# Editing a minibinder against ribosomal protein bS6

The target was small ribosomal subunit protein bS6 from Candidatus Sneabacter namystus.

Target sequence: MKNMPEENRSNFTDLADRLYELVLVVKGSVSSEDADRIALDILSTSLNVEKAVIKREVWGFRKLAYPIKDFKRGHYLFFGLKADSESIQKLKRKLVKSSDLLRYIVLRVSNMSSEPSAILSQESTSGATTSGRAASRS

Starting binder: QSEDELQDEAEKIMKEMAKLRVEGKDGSKEFKRLSKRNAKVQKKIFSMNGAAPPGPNPGDLIGAAYRARQASIAQDYENEYAELKAQ

This is the structural model for those sequences.
Amino acid sequence: MKNMPEENRSNFTDLADRLYELVLVVKGSVSSEDADRIALDILSTSLNVEKAVIKREVWGFRKLAYPIKDFKRGHYLFFGLKADSESIQKLKRKLVKSSDLLRYIVLRVSNMSSEPSAILSQESTSGATTSGRAASRS
Amino acid sequence: QSEDELQDEAEKIMKEMAKLRVEGKDGSKEFKRLSKRNAKVQKKIFSMNGAAPPGPNPGDLIGAAYRARQASIAQDYENEYAELKAQ
């Protein structure tokens, strides 16, 4: 059942902000500092970064599961965004066309945790505790 | 079907699956049917974003991040439902 409040929504200019999670993979030929700047520059074309970026994480310079555009490594960056859907569509158009990005994904979410993303917690464990390796840290 | 409609559908499916999991029914036919439907909806969402669907391969970091976030969202729905039942 469609739940549109009415057809007379002309001049409804205050689009509701939504929450999104963005993961970018920036080409591996640049430094981590340049990767961050490149990402923020792309975001600034469609968003007021100071207001729209509510969460920001660096996931690191990592080996790709397969080469993309002849790169074997890339810089993974995470952004939690608060923006309207029109702004996010504009952002997606820029992401698709960027020569500096190897991959991206933008997903709408219903809430945004203030805690670090699980990948940072799981990826930061340096010792395996489930195998026969020495697991003496605590 | 628009991306917003697909996202809303995915949210409803995940909330229903969370209820079933809290009730211990995550082995049921209903849960399996919802899981299959969610997979189809998620695949459509990713195709509309121009990104490859997340793979099961552990070396696909985008896929791993996506799976971790989906697990976190599912846990949040389970906690919310369990809290409501305890009232």

Every structure and binding outcome here was predicted by computer, and none was measured.

Step 1. Ala52Met and Tyr77Arg were made together. The binder's loop residue Ala52 had grazed target Arg103, and Tyr77 in helix 3 had hydrogen-bonded to target Ser110. Following these edits, the target was predicted to be bound worse than by the starting design, which remained the current lead. No reliable pose emerged, and neither edit could be singled out.

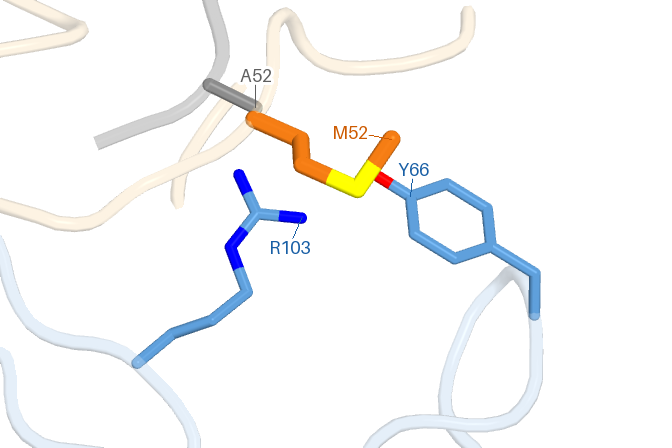
Ala52Met near target Tyr66 and Arg103, with the old side chain gray, the new one orange and target residues blue. Dashes in these pictures mark polar contacts in a single prediction; the discussion ignores those that don't recur across predictions.

Step 2. Ala51Ser added a hydroxyl to a loop residue that had only brushed target Tyr104. Predicted affinity held steady, and the edit was set aside. Ser51 rested against target Arg103 and Tyr104 and hydrogen-bonded to the latter's backbone, while binder Asn49 switched its backbone bond from target Tyr104 to Val106. The added contacts brought no evident benefit.

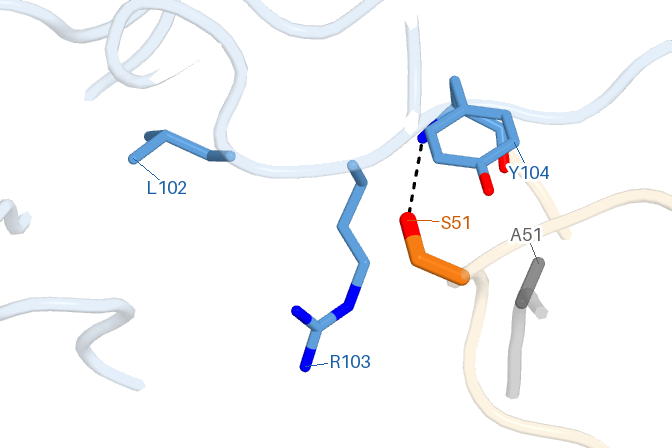
Ala51Ser beside target Leu102, Arg103 and Tyr104.

Step 3. Asp4Glu lengthened a helix 1 side chain that had formed a salt bridge with target Arg108. In this variant, computed recognition of the target was about the same, and the edit was not kept. Preserving the charge may have sufficed, but the pose was too uncertain to tell.

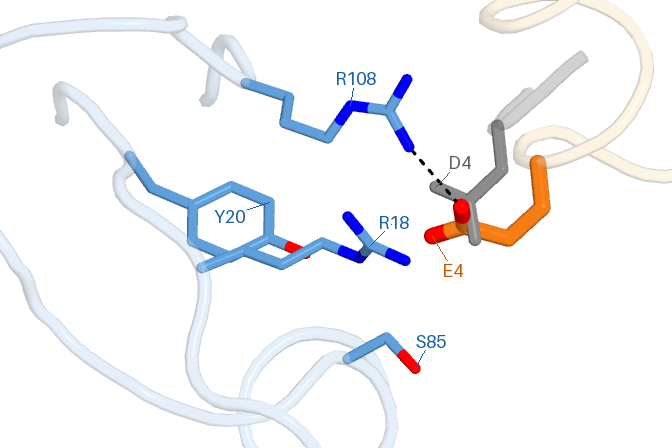
Asp4Glu with target Arg18, Tyr20, Ser85 and Arg108.

Step 4. Glu3Arg reversed a helix 1 charge that had paired with target Lys92. After this edit, the target was expected to be bound worse than by the current lead. There was no dependable pose, though repulsion between arginine and lysine was a plausible cause.

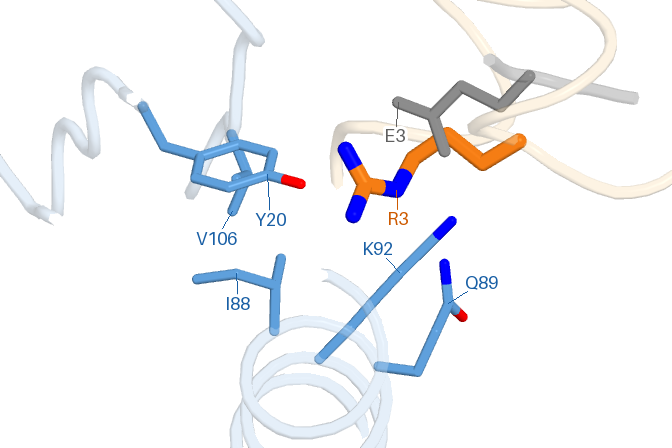
Glu3Arg near target Gln89 and Lys92.

Step 5. Glu11Lys in helix 1 came with Asp76Gln in helix 3. Glu11 had lightly touched target Arg108 and Ser110, and Asp76 had skimmed target Asn111. The binder's modelled affinity fell, and the pair was dropped. Its placement was uncertain; losing negative charge near target Arg108 may have hurt, but neither edit was tested alone.

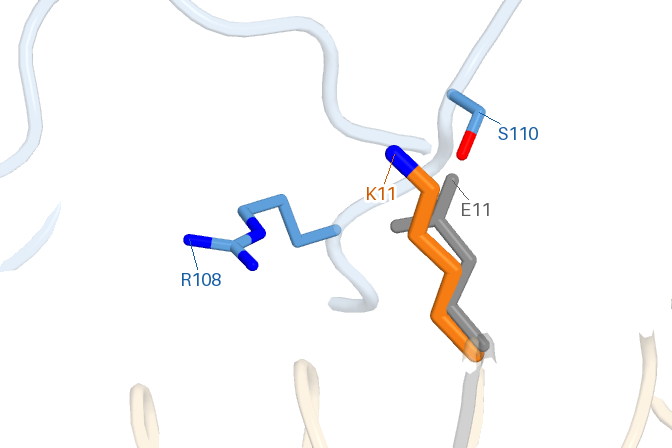
Glu11Lys beside target Arg108 and Ser110.

Step 6. Gln7Tyr was combined with Ala51Ser. Gln7 in helix 1 had leaned on target Arg108, and Ala51 had just reached target Tyr104. In this variant, predicted recognition was better, and it became the current lead. Tyr7 lay against target Arg108 and hydrogen-bonded to its backbone, while Ser51 repeated its step 2 contacts. The pose shifted, costing binder Asp60 its salt bridge to target Arg103. Since Ala51Ser alone had changed little, the gain probably needed the tyrosine, by itself or with the serine.

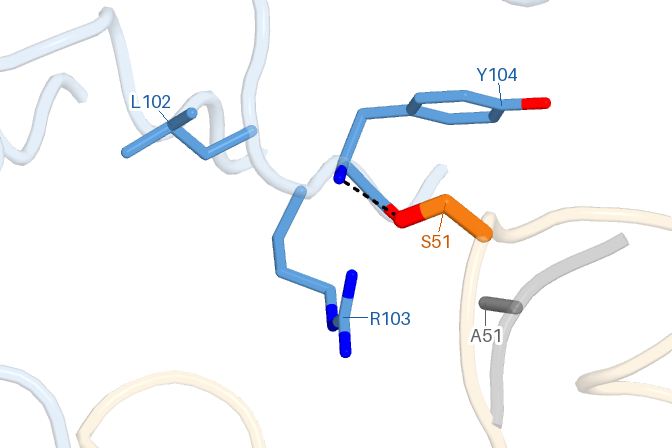
Ala51Ser with target Leu102, Arg103 and Tyr104.

Step 7. Arg69Glu reversed a charge in helix 3. The arginine had formed a salt bridge with target Glu21, touched target Val109 and hydrogen-bonded to the backbone of target Asn111. Following the edit, predicted binding was far worse than for the current lead. No trustworthy pose remained, probably because two negative charges replaced an attractive pair.

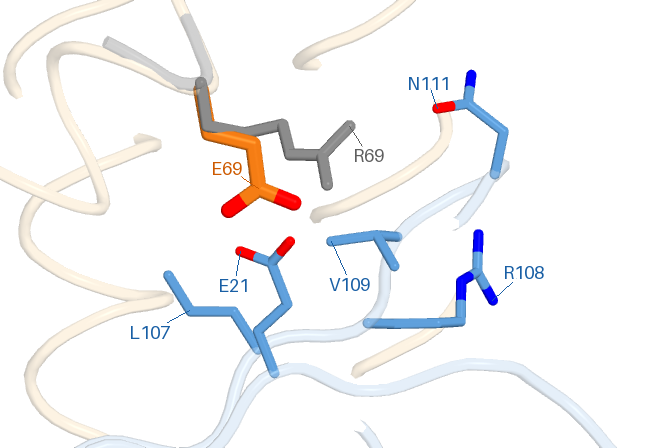
Arg69Glu laid onto the earlier design's pose, near target Glu21, Val109 and Asn111.

Step 8. Asn49His altered a helix 2 residue that had hydrogen-bonded to target Lys92 and paired backbone to backbone with target Val106. Computed affinity fell, so asparagine stayed. The variant could not be placed reliably; the bulkier ring may have fitted poorly so close to the target's strand.

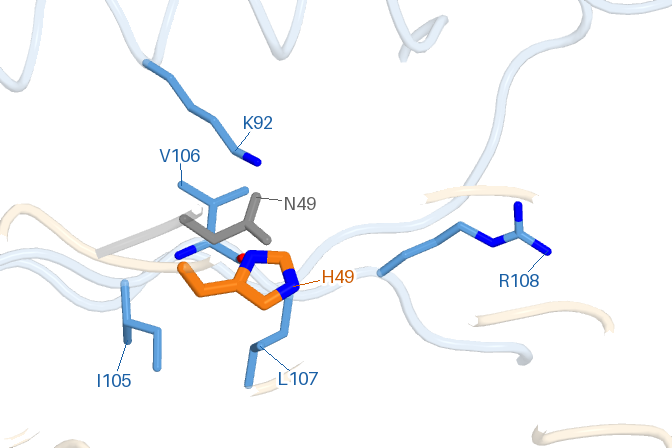
Asn49His near target Lys92, Ile105 and Val106.

Step 9. Ser72Ala removed a hydroxyl from a helix 3 residue in marginal contact with target Arg133. In this variant, modelled recognition was intact, and the current lead stood. Ala72 had no consistent partner, suggesting that the position contributed little.

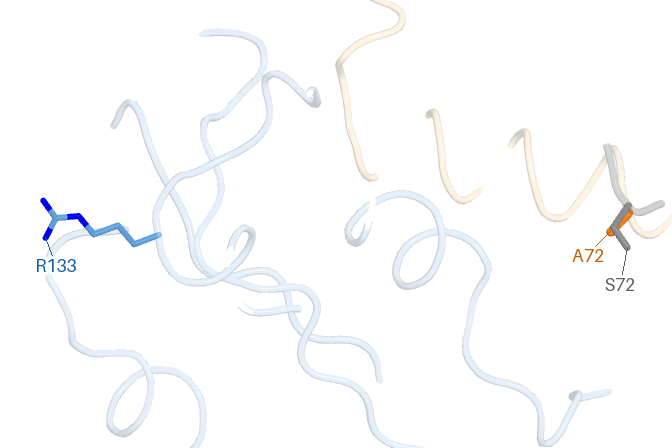
Ser72Ala with target Arg133.

Step 10. Ala52Gln accompanied Ile62Leu. Ala52 had rested on target Arg103, and Ile62 in helix 3 had nestled among target Val23, Val25, Arg103, Tyr104 and Ile105. Following these edits, the target was predicted to be bound about as well as by the current lead, and neither was kept. In a shifted pose, both positions retained their partners except Val25, and binder Asn57 reached target Tyr66. Leucine seemed a workable substitute on this largely hydrophobic patch.

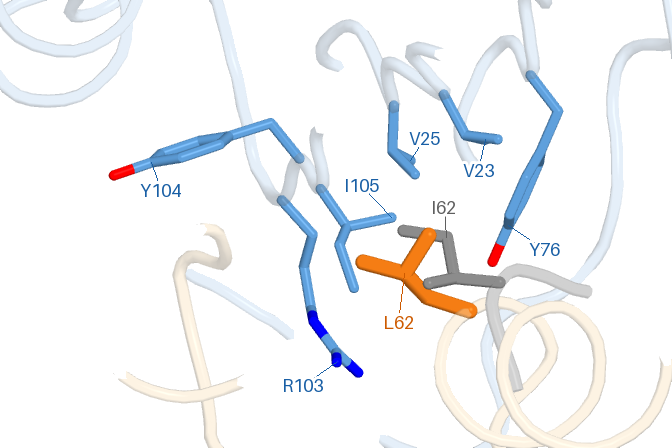
Ile62Leu among target Val23, Val25, Arg103, Tyr104 and Ile105.

Step 11. Glu3Asp was paired with Tyr66Phe. Glu3 had bonded to target Gln89 and Lys92, and the binder's Tyr66 in helix 3 had lain against target Leu107. Predicted affinity held steady, leaving the current lead unchanged. Both new residues kept those contacts, presumably because charge and ring were conserved. At target Arg103, binder Asp60 regained its salt bridge while Ala52 lost contact.

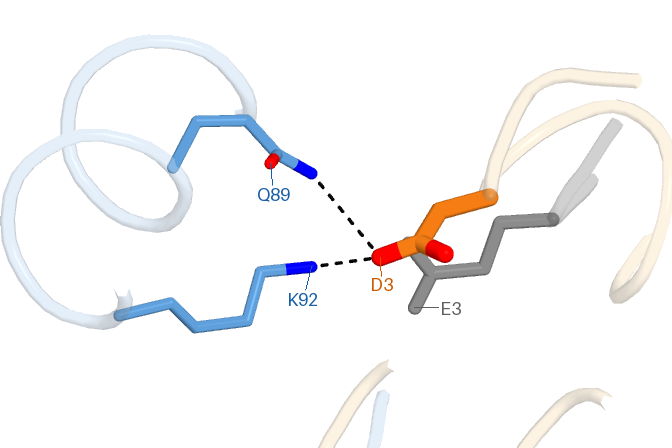
Glu3Asp beside target Gln89 and Lys92.

Step 12. Arg69Lys put a smaller positive group where arginine had engaged target Glu21, Val109 and Asn111. In this variant, computed recognition was better, making it the current lead. Lys69 kept only the salt bridge to Glu21, and binder Ser51 came away from target Arg103. The contacts did not explain the gain.

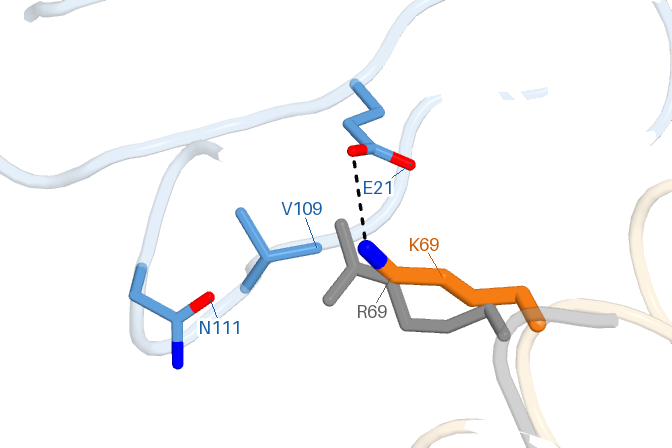
Arg69Lys with target Glu21, Val109 and Asn111.

Step 13. Pro53Val came with Lys69Ile. The loop proline had grazed target Arg103, and the lysine had paired with target Glu21. After these edits, the target was expected to be bound far worse than by the current lead. No credible pose was found. Losing the salt bridge was a likely cause, although a more flexible loop could have contributed.

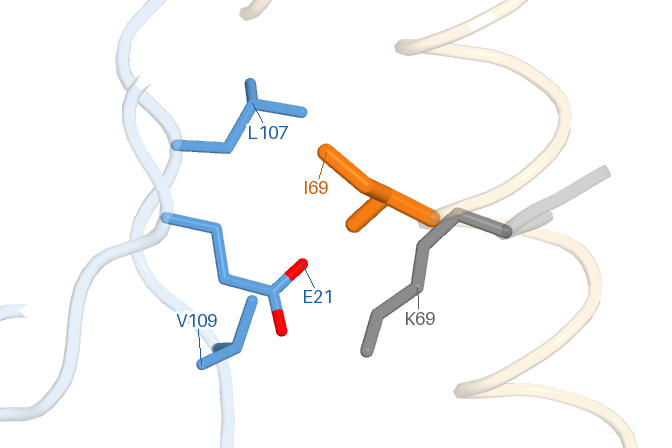
Lys69Ile near target Glu21, Leu107 and Val109.

Step 14. Leu61Thr placed a smaller, more polar residue in helix 3, where leucine had touched target Arg62, Tyr76 and Ile119. Modelled affinity stayed about level, and leucine was retained. Thr61 kept those neighbours and added target Trp59, suggesting some tolerance at this site.

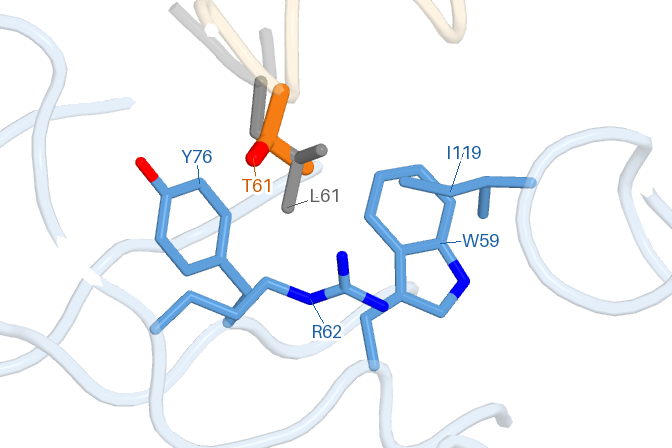
Leu61Thr among target Trp59, Arg62, Tyr76 and Ile119.

Step 15. Tyr66Ile exchanged the binder ring resting on target Leu107 for a branched aliphatic side chain. In this variant, predicted recognition was far better, and it became the current lead. Ile66 still touched Leu107. Binder Pro53 gained a backbone hydrogen bond to target Arg103, binder Lys69 bonded to the backbone of target Asn111, and binder Phe46 left target Ile105. As phenylalanine had made little difference in step 11's pair, shedding the ring may have let the binder settle more snugly.

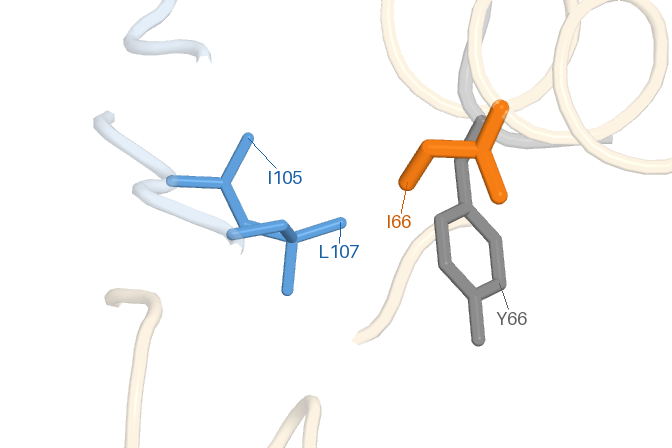
Tyr66Ile beside target Ile105 and Leu107.

Step 16. Glu3Met and Lys69Val made two charged positions hydrophobic. Glu3 had engaged target Gln89 and Lys92, and Lys69 had contacted target Glu21, Val109 and Asn111. Following the pair, computed binding was far worse than for the current lead. The pose was unresolved. Neither replacement could form a salt bridge, a likely explanation, though their effects could not be separated.

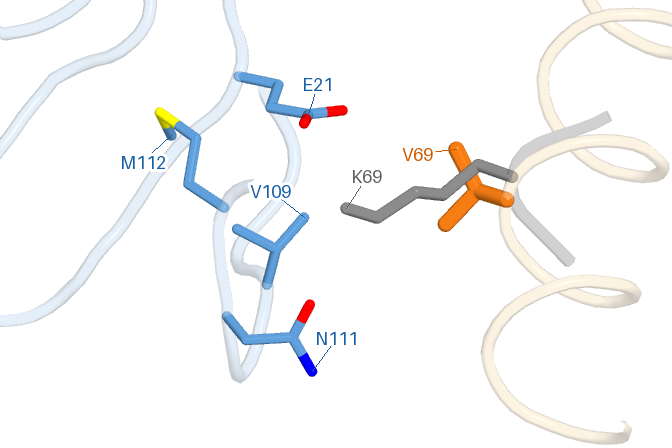
Lys69Val laid onto the earlier design's pose, near target Glu21, Val109 and Asn111.

Step 17. Leu61Glu introduced a charge where leucine had sat against target Arg62, Tyr76 and Ile119. Predicted affinity fell sharply, and the edit was discarded. Glu61 formed a salt bridge with Arg62 and kept the other neighbours, but binder Pro53 lost its bond to target Arg103, and binder Lys69 lost target Val109 and Asn111. The new bridge probably could not repay those losses and the cost of partly burying a charge.

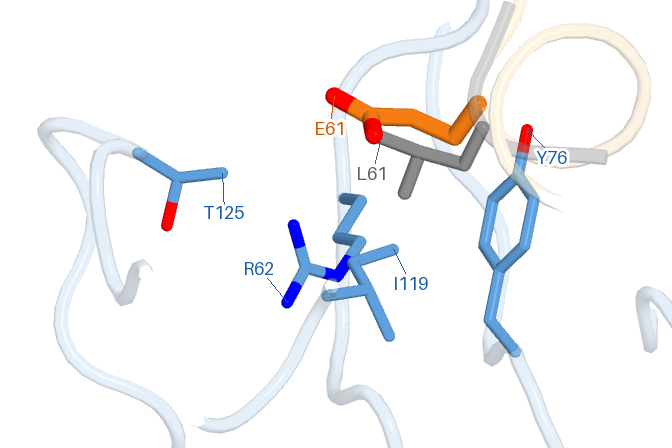
Leu61Glu with target Arg62, Tyr76 and Ile119.

The best design came from step 15. It carried Gln7Tyr, Ala51Ser, Tyr66Ile and Arg69Lys, and was predicted to bind far better than the start, with a confidently modelled interface.

Final binder: QSEDELYDEAEKIMKEMAKLRVEGKDGSKEFKRLSKRNAKVQKKIFSMNGSAPPGPNPGDLIGAAIRAKQASIAQDYENEYAELKAQ

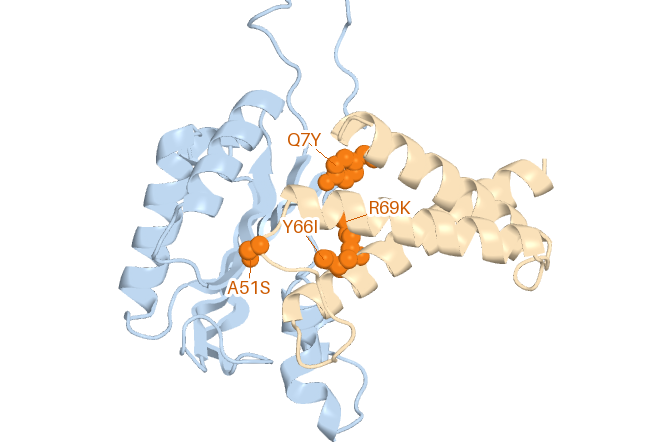
The final complex, with the target pale blue, the binder pale orange and side chains that differ from the start as orange spheres.

Against this target, the predictions favored a hydrophobic face on binder helix 3: Leu61 against target Arg62, Tyr76 and Ile119, Ile62 against target Val23, Arg103 and Ile105, Ala65 against target Trp59, and Ile66 against target Leu107. Isoleucine was much preferred to tyrosine at position 66, while position 61 accepted threonine but not glutamate.

They also favored complementary charges around that face. Binder position 69 did best with a positive residue opposite target Glu21, lysine ahead of arginine, and every variant lacking that charge fared far worse. Binder position 3 suited an acid facing target Lys92, and binder Asp4 and Asp8 paired with target Arg108, which binder Tyr7 also held. Binder Asn49 and Ser51 added backbone hydrogen bonds to target Val106 and Tyr104. The predictions argued against removing or reversing the charges at binder positions 3 and 69, putting histidine at 49, or placing glutamate at 61, even with a salt bridge on offer.